# A Minibinder for a MoaD/ThiS Family Protein

A phenylalanine on a target loop lies where two helices of the starting binder meet the target surface. Around it are prolines, arginines and a stretch of small nonpolar residues, while a tryptophan from the target's C-terminal tail touches another part of the binder. The target is a MoaD/ThiS family protein from the Terrabacteria group, and the binder is a three-helix protein of 65 residues. All structures and binding outcomes here come from computation, not measurement.

Target sequence: MAQFRIPGPLRRLSDGQVTVPVEAADLASAIDALDARYPGFRDRLLDEKGELRQFVNVYVNDEDVRLGAGLRAKVGSDDEIAIVPAVAGGTGAISPSVRQRGFRHLNNPGFCTVATPGINSRQWGDAG

Starting binder: QSITKQDVAKRMFEIWSEAVDRTDKRKKVTKVMEEIYNKLLKANDEESYRKVLEEFIKRIEEILN

This is the structural model for those sequences.
Amino acid sequence: MAQFRIPGPLRRLSDGQVTVPVEAADLASAIDALDARYPGFRDRLLDEKGELRQFVNVYVNDEDVRLGAGLRAKVGSDDEIAIVPAVAGGTGAISPSVRQRGFRHLNNPGFCTVATPGINSRQWGDAG
Amino acid sequence: QSITKQDVAKRMFEIWSEAVDRTDKRKKVTKVMEEIYNKLLKANDEESYRKVLEEFIKRIEEILN
């Protein structure tokens, strides 16, 4: 099975799972399989036209799919599919393998505080 | 410890992901995400990163309310 690697900001959708195994032949089918198991992933990864969102990168075995077949990129057994919120640099030169093993950027599993009901009008925490 | 562009990008992505479940104005929320993400790419210091995040939160709250 291929393995999705779920970034911290999306782990609520996967019930805290860091990796999610899927059976699929290509990236498009893999995303559908992920969403069928954990609803909400397709909407975060793909826009209304069915294309990857500009602020999300996907790597199959450390290769940015946009540099190849995109959503038609083939996916096989033991392949790793990394979902990476696109970060500063925006060039596609950033490889997820550099930091993926630790996957702790600020030594904080949740960099953010999700808005708490009943906490003032900001809803998303105070940015200062 | 200072914040980085990556810290802000991750926070914006998390906020955006939650916001799309809480409103029927998903196109508006996503347009704000795209617009502010482009501002983040141009920012080059910690104060700019904080201002970008503050603007993002304000814009999202305006749409949700």

Each candidate alters the working design, meaning the best binder so far, and is compared with it. Changes always refer to binder positions.

## The Phe55 patch and its surroundings

The first candidate combines F13D in helix 1 with E34D in helix 2. Binder Phe13 rests against target Pro9, Leu10, Phe55, Val56 and Pro85, and binder Glu34 also touches Phe55. Per the model, the pair probably lowers affinity sharply, and no reliable bound arrangement emerges. Placing a charge in a nonpolar pocket is the likely cause, although E34D may contribute.

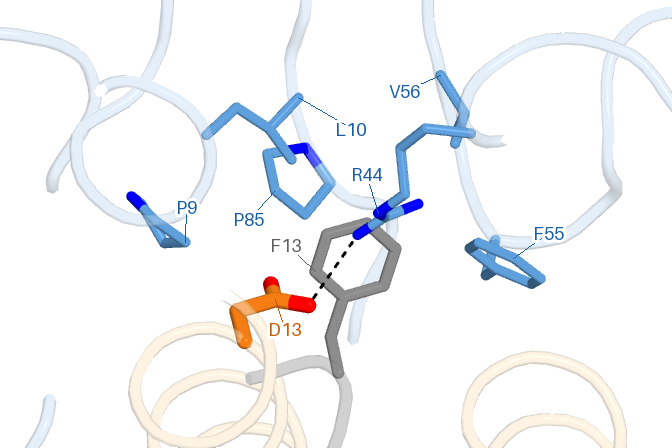
F13D beside target Pro9, Leu10, Phe55, Val56 and Pro85, with the old side chain gray, the new one orange and the target's residues blue. These views use one predicted model apiece and draw its polar contacts as dashes; a bond that most other predictions lack is treated as absent in the text.

A19L and R22E alter helix 1 residues that only graze the target, Ala19 at Trp124 and Arg22 at Ala115. Once they are introduced, the binder is predicted to be neither tighter nor weaker. The binder shifts, Leu19 finds no lasting contact, and Glu22 merely brushes target Arg12, apparently too lightly for the opposite charges to help.

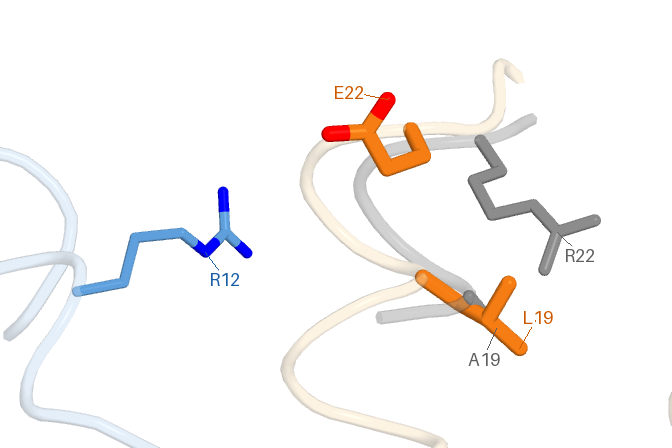
R22E and A19L near target Arg12, with the old binder overlaid on the new pose.

Q6Y replaces a helix 1 glutamine lying against target Val87, and M33Y replaces a helix 2 methionine against target Phe55. The computed result is a probable loss in affinity. Both tyrosines retain those partners in a shifted pose, and Tyr6 also reaches target Arg99. The contacts do not explain the loss, and neither change can be singled out.

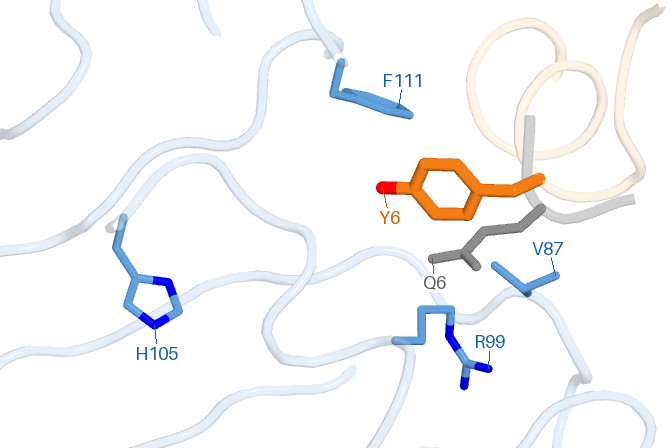
Q6Y with target Val87, Arg99, His105 and Phe111.

## Trp124 and neighboring helix 1 positions

A19S adds a hydroxyl to the binder alanine that grazes target Trp124. Per the model, it probably leaves affinity unchanged. The pose moves, and Ser19 has no persistent partner. With leucine also tolerated, position 19 appears to contribute little.

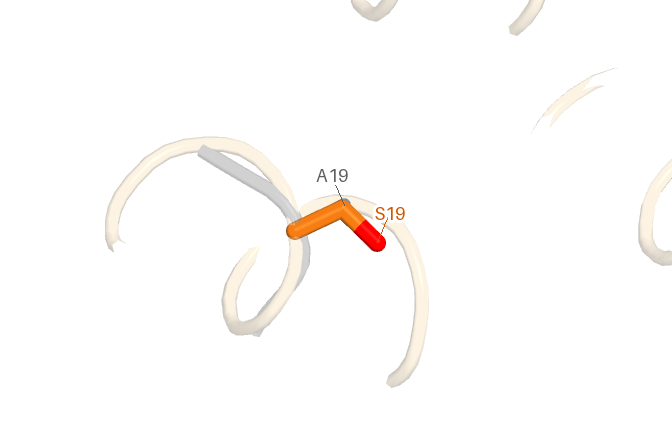
A19S, with the old binder overlaid on the new pose and no target residue close enough to draw.

E61D shortens a helix 3 glutamate that lightly touches target Arg122, Gln123 and Trp124. With it in place, the binder is expected to hold about as tightly as before. Asp61 loses these faint contacts, which were probably worth little.

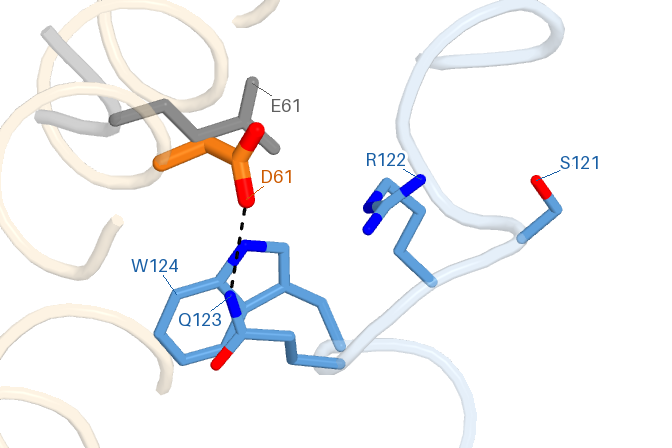
E61D near target Ser121, Arg122, Gln123 and Trp124.

The next candidate pairs K10R with I15V in helix 1. Binder Lys10 skims target His105, while Ile15 lies against target Trp124. The prediction is no real difference in affinity. After a shift, Arg10 just reaches target Pro85 and Val15 only brushes Trp124. Both changes preserve side-chain character, which may explain their small effect.

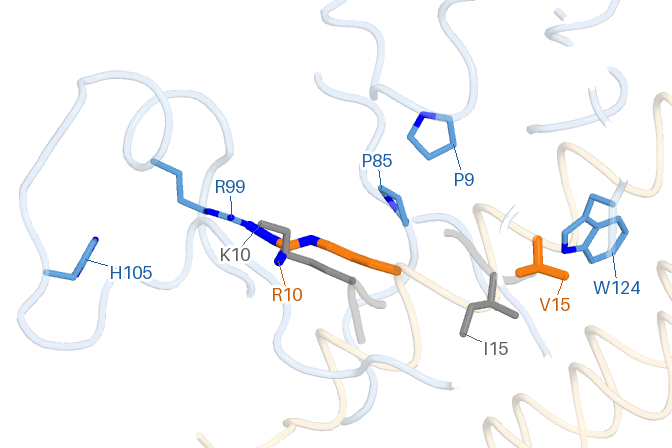
K10R and I15V with target Pro9, Pro85, His105 and Trp124.

S17W replaces a helix 1 serine that hydrogen-bonds to target Arg44, both to its backbone and side chain or through its own. Per the model, the change probably lowers affinity. Trp17 gives up that hydrogen bonding and presses against target Leu10, Leu13, Phe41 and Arg44. The binder moves, bringing its Ile3 and Leu53 to target Trp124 but pulling its Phe13 off Pro9 and Phe55. The large ring seems to gain contacts at the expense of more valuable ones.

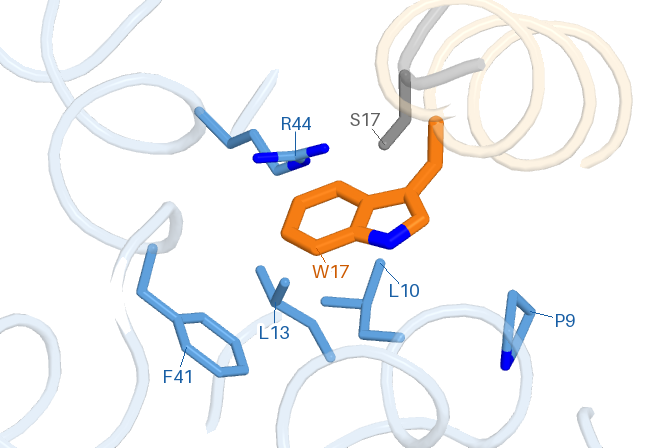
S17W with target Pro9, Leu10, Leu13, Phe41 and Arg44.

I15L moves the branch point of the binder isoleucine resting on target Trp124. Once it is introduced, predicted binding is neither stronger nor weaker. The pose shifts and Leu15 makes no sustained contact, suggesting that this link to the tryptophan is dispensable.

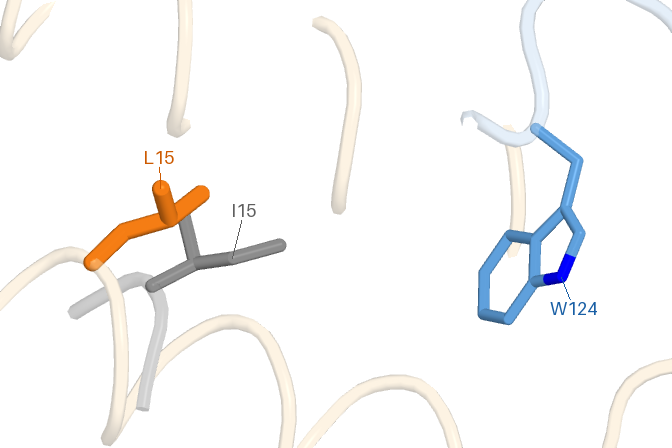
I15L beside target Trp124.

E61N removes the charge from the binder glutamate at the edge of target Arg122, Gln123 and Trp124. The modelled outcome is probably no real difference. Asn61 settles against Trp124 in a shifted pose. Since neither gaining this contact nor losing it through aspartate matters, position 61 appears peripheral.

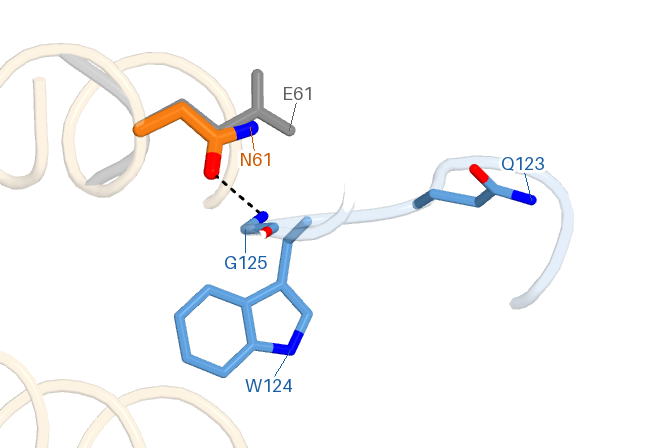
E61N with target Gln123, Trp124 and Gly125, the old binder overlaid on the new pose.

## Val87 and the prolines

Q6R and R22L replace binder Gln6, which contacts target Val87, and binder Arg22, which grazes target Ala115. Per the model, the pair probably does not alter affinity. The binder repositions, with Arg6 still on Val87 and Leu22 against target Phe111. That added nonpolar contact brings no evident net benefit.

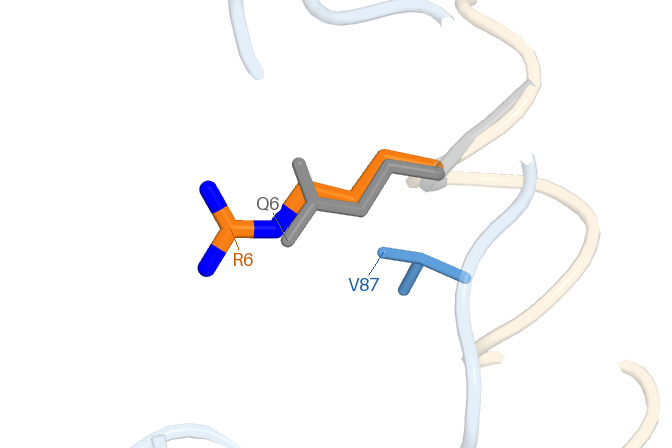
Q6R beside target Val87, with the old binder overlaid on the new pose.

K10Y puts an aromatic ring in place of the binder lysine that skims target His105. Once it is introduced, the binder is predicted to bind more tightly, and this candidate becomes the working design. The pose adjusts, and Tyr10 lies against target Pro9 and Pro85. Aromatic faces pair well with proline rings, so tyrosine probably extends the nonpolar patch around binder Phe13 in a way that flexible, charged lysine and arginine do not.

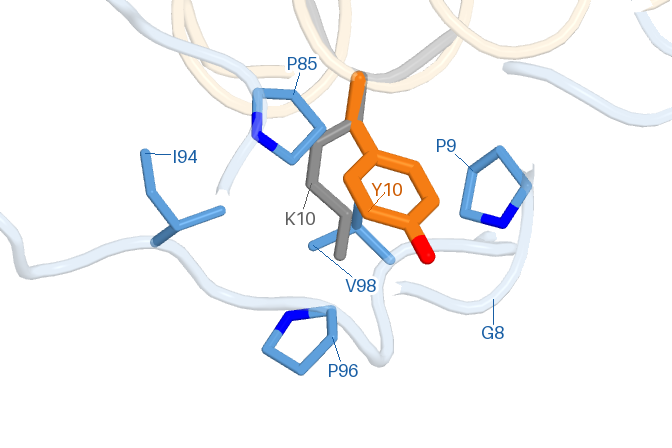
K10Y with target Gly8, Pro9, Pro85 and Ile94, the old binder overlaid on the new pose.

Q6R returns, now with E14D in helix 1. In the working design, binder Gln6 touches target Ile94 and binder Glu14 touches target Pro9. The computed result is a probable gain in affinity, and both changes are carried forward. Arg6 contacts Val87, and Asp14 stays on Pro9. As the pose shifts, binder Leu41 reaches target Gly89 and binder Tyr37 leaves Val87. The contacts offer no clear explanation. Q6R gave no gain earlier, but with a different partner change and without Tyr10, so the credit cannot be divided.

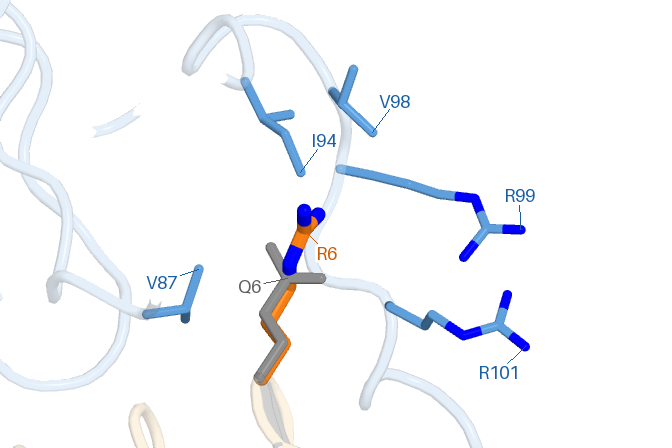
Q6R with target Val87, Ile94, Val98 and Arg99, the old binder overlaid on the new pose.

## Helix 2 and the Arg44 edge

I15W enlarges the binder residue on target Trp124, while E34T shortens one on target Phe55. Per the model, the pair probably lowers affinity, so it is dropped. Trp15 finds no stable partner, and Thr34 only grazes target Gln54 and Phe55. In the shifted pose, binder Lys5 meets target Ala88 and binder Asn38 hydrogen-bonds to Gln54, but binder Tyr37 loses its hydrogen bond to the Ala86 backbone. Either added bulk at position 15 or thinner coverage of Phe55 could be responsible.

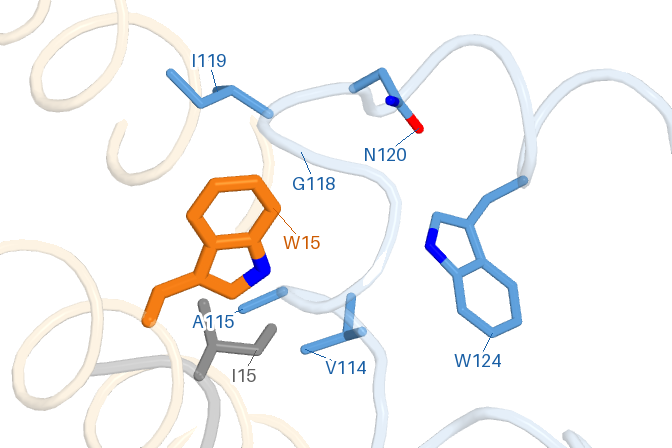
I15W with target Val114, Ala115, Ile119 and Trp124.

D21S replaces a helix 1 aspartate that forms salt bridges with target Arg12 and Arg44. It comes with Y37H in helix 2, where the tyrosine contacts target Gln54, Phe55 and Ala86 and hydrogen-bonds to the backbone of Ala86 and Gly89. Once both are introduced, the binder is predicted to be tighter, and they enter the working design. Ser21 hydrogen-bonds to Arg44, and His37 stays on Phe55 and Ala86 without the backbone bonds. The pose shifts, bringing binder Thr30 onto Phe55 and Glu34 onto Gln54. Smaller side chains may let helix 2 seat better, though neither change is tested alone.

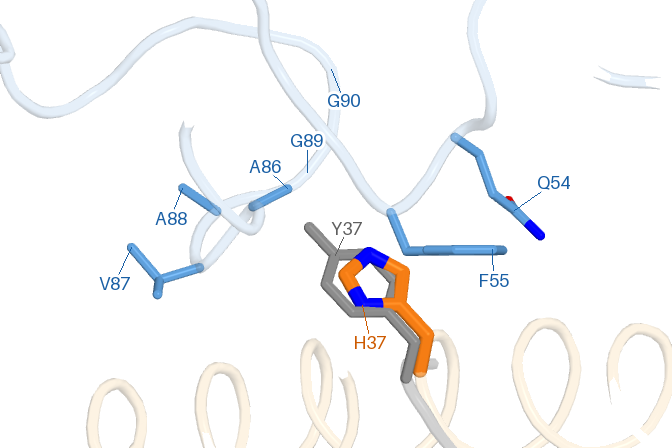
Y37H with target Gln54, Phe55, Ala86 and Gly89.

W16Y alters the helix 1 tryptophan lying against target Arg44, Arg53 and Phe55, and L41M alters the helix 2 leucine on target Ala88. The prediction is no real difference, and the working design stands. Tyr16 keeps Arg44 and Phe55 and hydrogen-bonds to Arg53, while Met41 spans Val87 and Ala88. These gains may be offset as binder Ser21 loses its bond to Arg44 and Thr30 leaves Phe55.

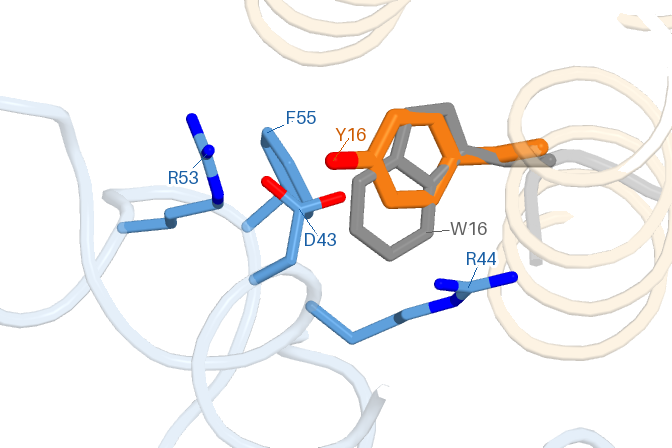
W16Y with target Asp43, Arg44, Arg53 and Phe55.

Y10L and H37S remove binder rings, Tyr10 from target Pro9 and Pro85 and His37 from target Phe55 and Ala86. Per the model, the pair probably lowers affinity greatly, and it is not kept. Leu10 still touches both prolines, whereas Ser37 scarcely reaches Phe55 and loses Ala86. This points toward position 37, although leucine may also suit the prolines less well than tyrosine.

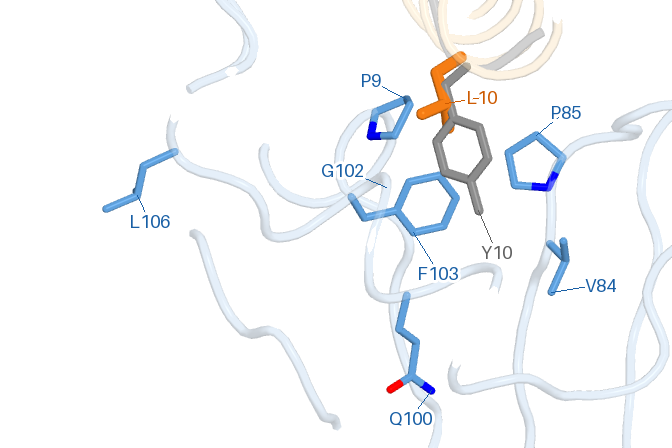
Y10L with target Pro9, Val84, Pro85 and Phe103.

H37L replaces the same histidine on target Phe55 and Ala86, and N65D alters the binder's terminal residue, which has no regular target contact. Once they are introduced, the binder is predicted to be much weaker. Leu37 keeps Phe55 but loses Ala86, the pose shifts, and binder Arg6 leaves target Val87. Asp65 stays clear of the target, so the likelier cause is the loss of a flat ring that reaches both Phe55 and Ala86.

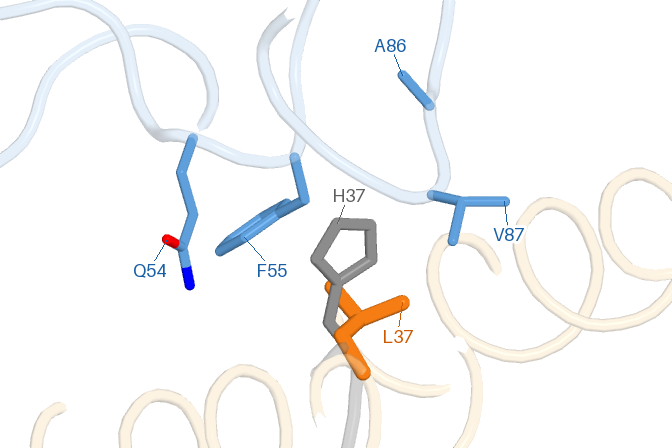
H37L with target Gln54, Phe55, Ala86 and Val87.

## The interface as a whole

The best design carries Q6R, K10Y, E14D, D21S and Y37H. Its interface is modelled with confidence, and it is predicted to bind far better than the starting binder.

Final binder: QSITKRDVAYRMFDIWSEAVSRTDKRKKVTKVMEEIHNKLLKANDEESYRKVLEEFIKRIEEILN

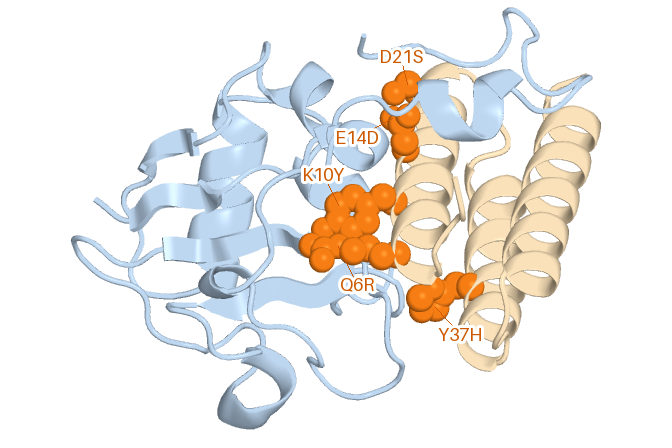
The final complex, with the target pale blue, the binder pale orange and the side chains that differ from the start as orange spheres.

The predictions favor a binder that covers the target's Phe55 and proline patch with rings: phenylalanine at position 13, tyrosine at 10, tryptophan or tyrosine at 16, and histidine or tyrosine at 37. Binder Thr30, Met33 and Glu34 complete the surface around Phe55, while Arg6 and Leu41 meet target Val87 and Ala88.

At the polar edge, the favored design uses small hydrogen-bonding serines at positions 17 and 21 against target Arg44. Binder Glu18, Arg26 and Lys27 form salt bridges with target Arg12, Asp43 and Glu48, respectively, though their individual value is untested. Positions 19, 22 and 61, near the target's tail, tolerate substitution without predicted gain, and position 15 accepts valine or leucine.

The predictions argue most directly against a bulky residue at position 17. Paired changes also caution against a charge at 13, loss of the ring at 37, tyrosines at both 6 and 33, and tryptophan at 15 combined with a shorter side chain at 34.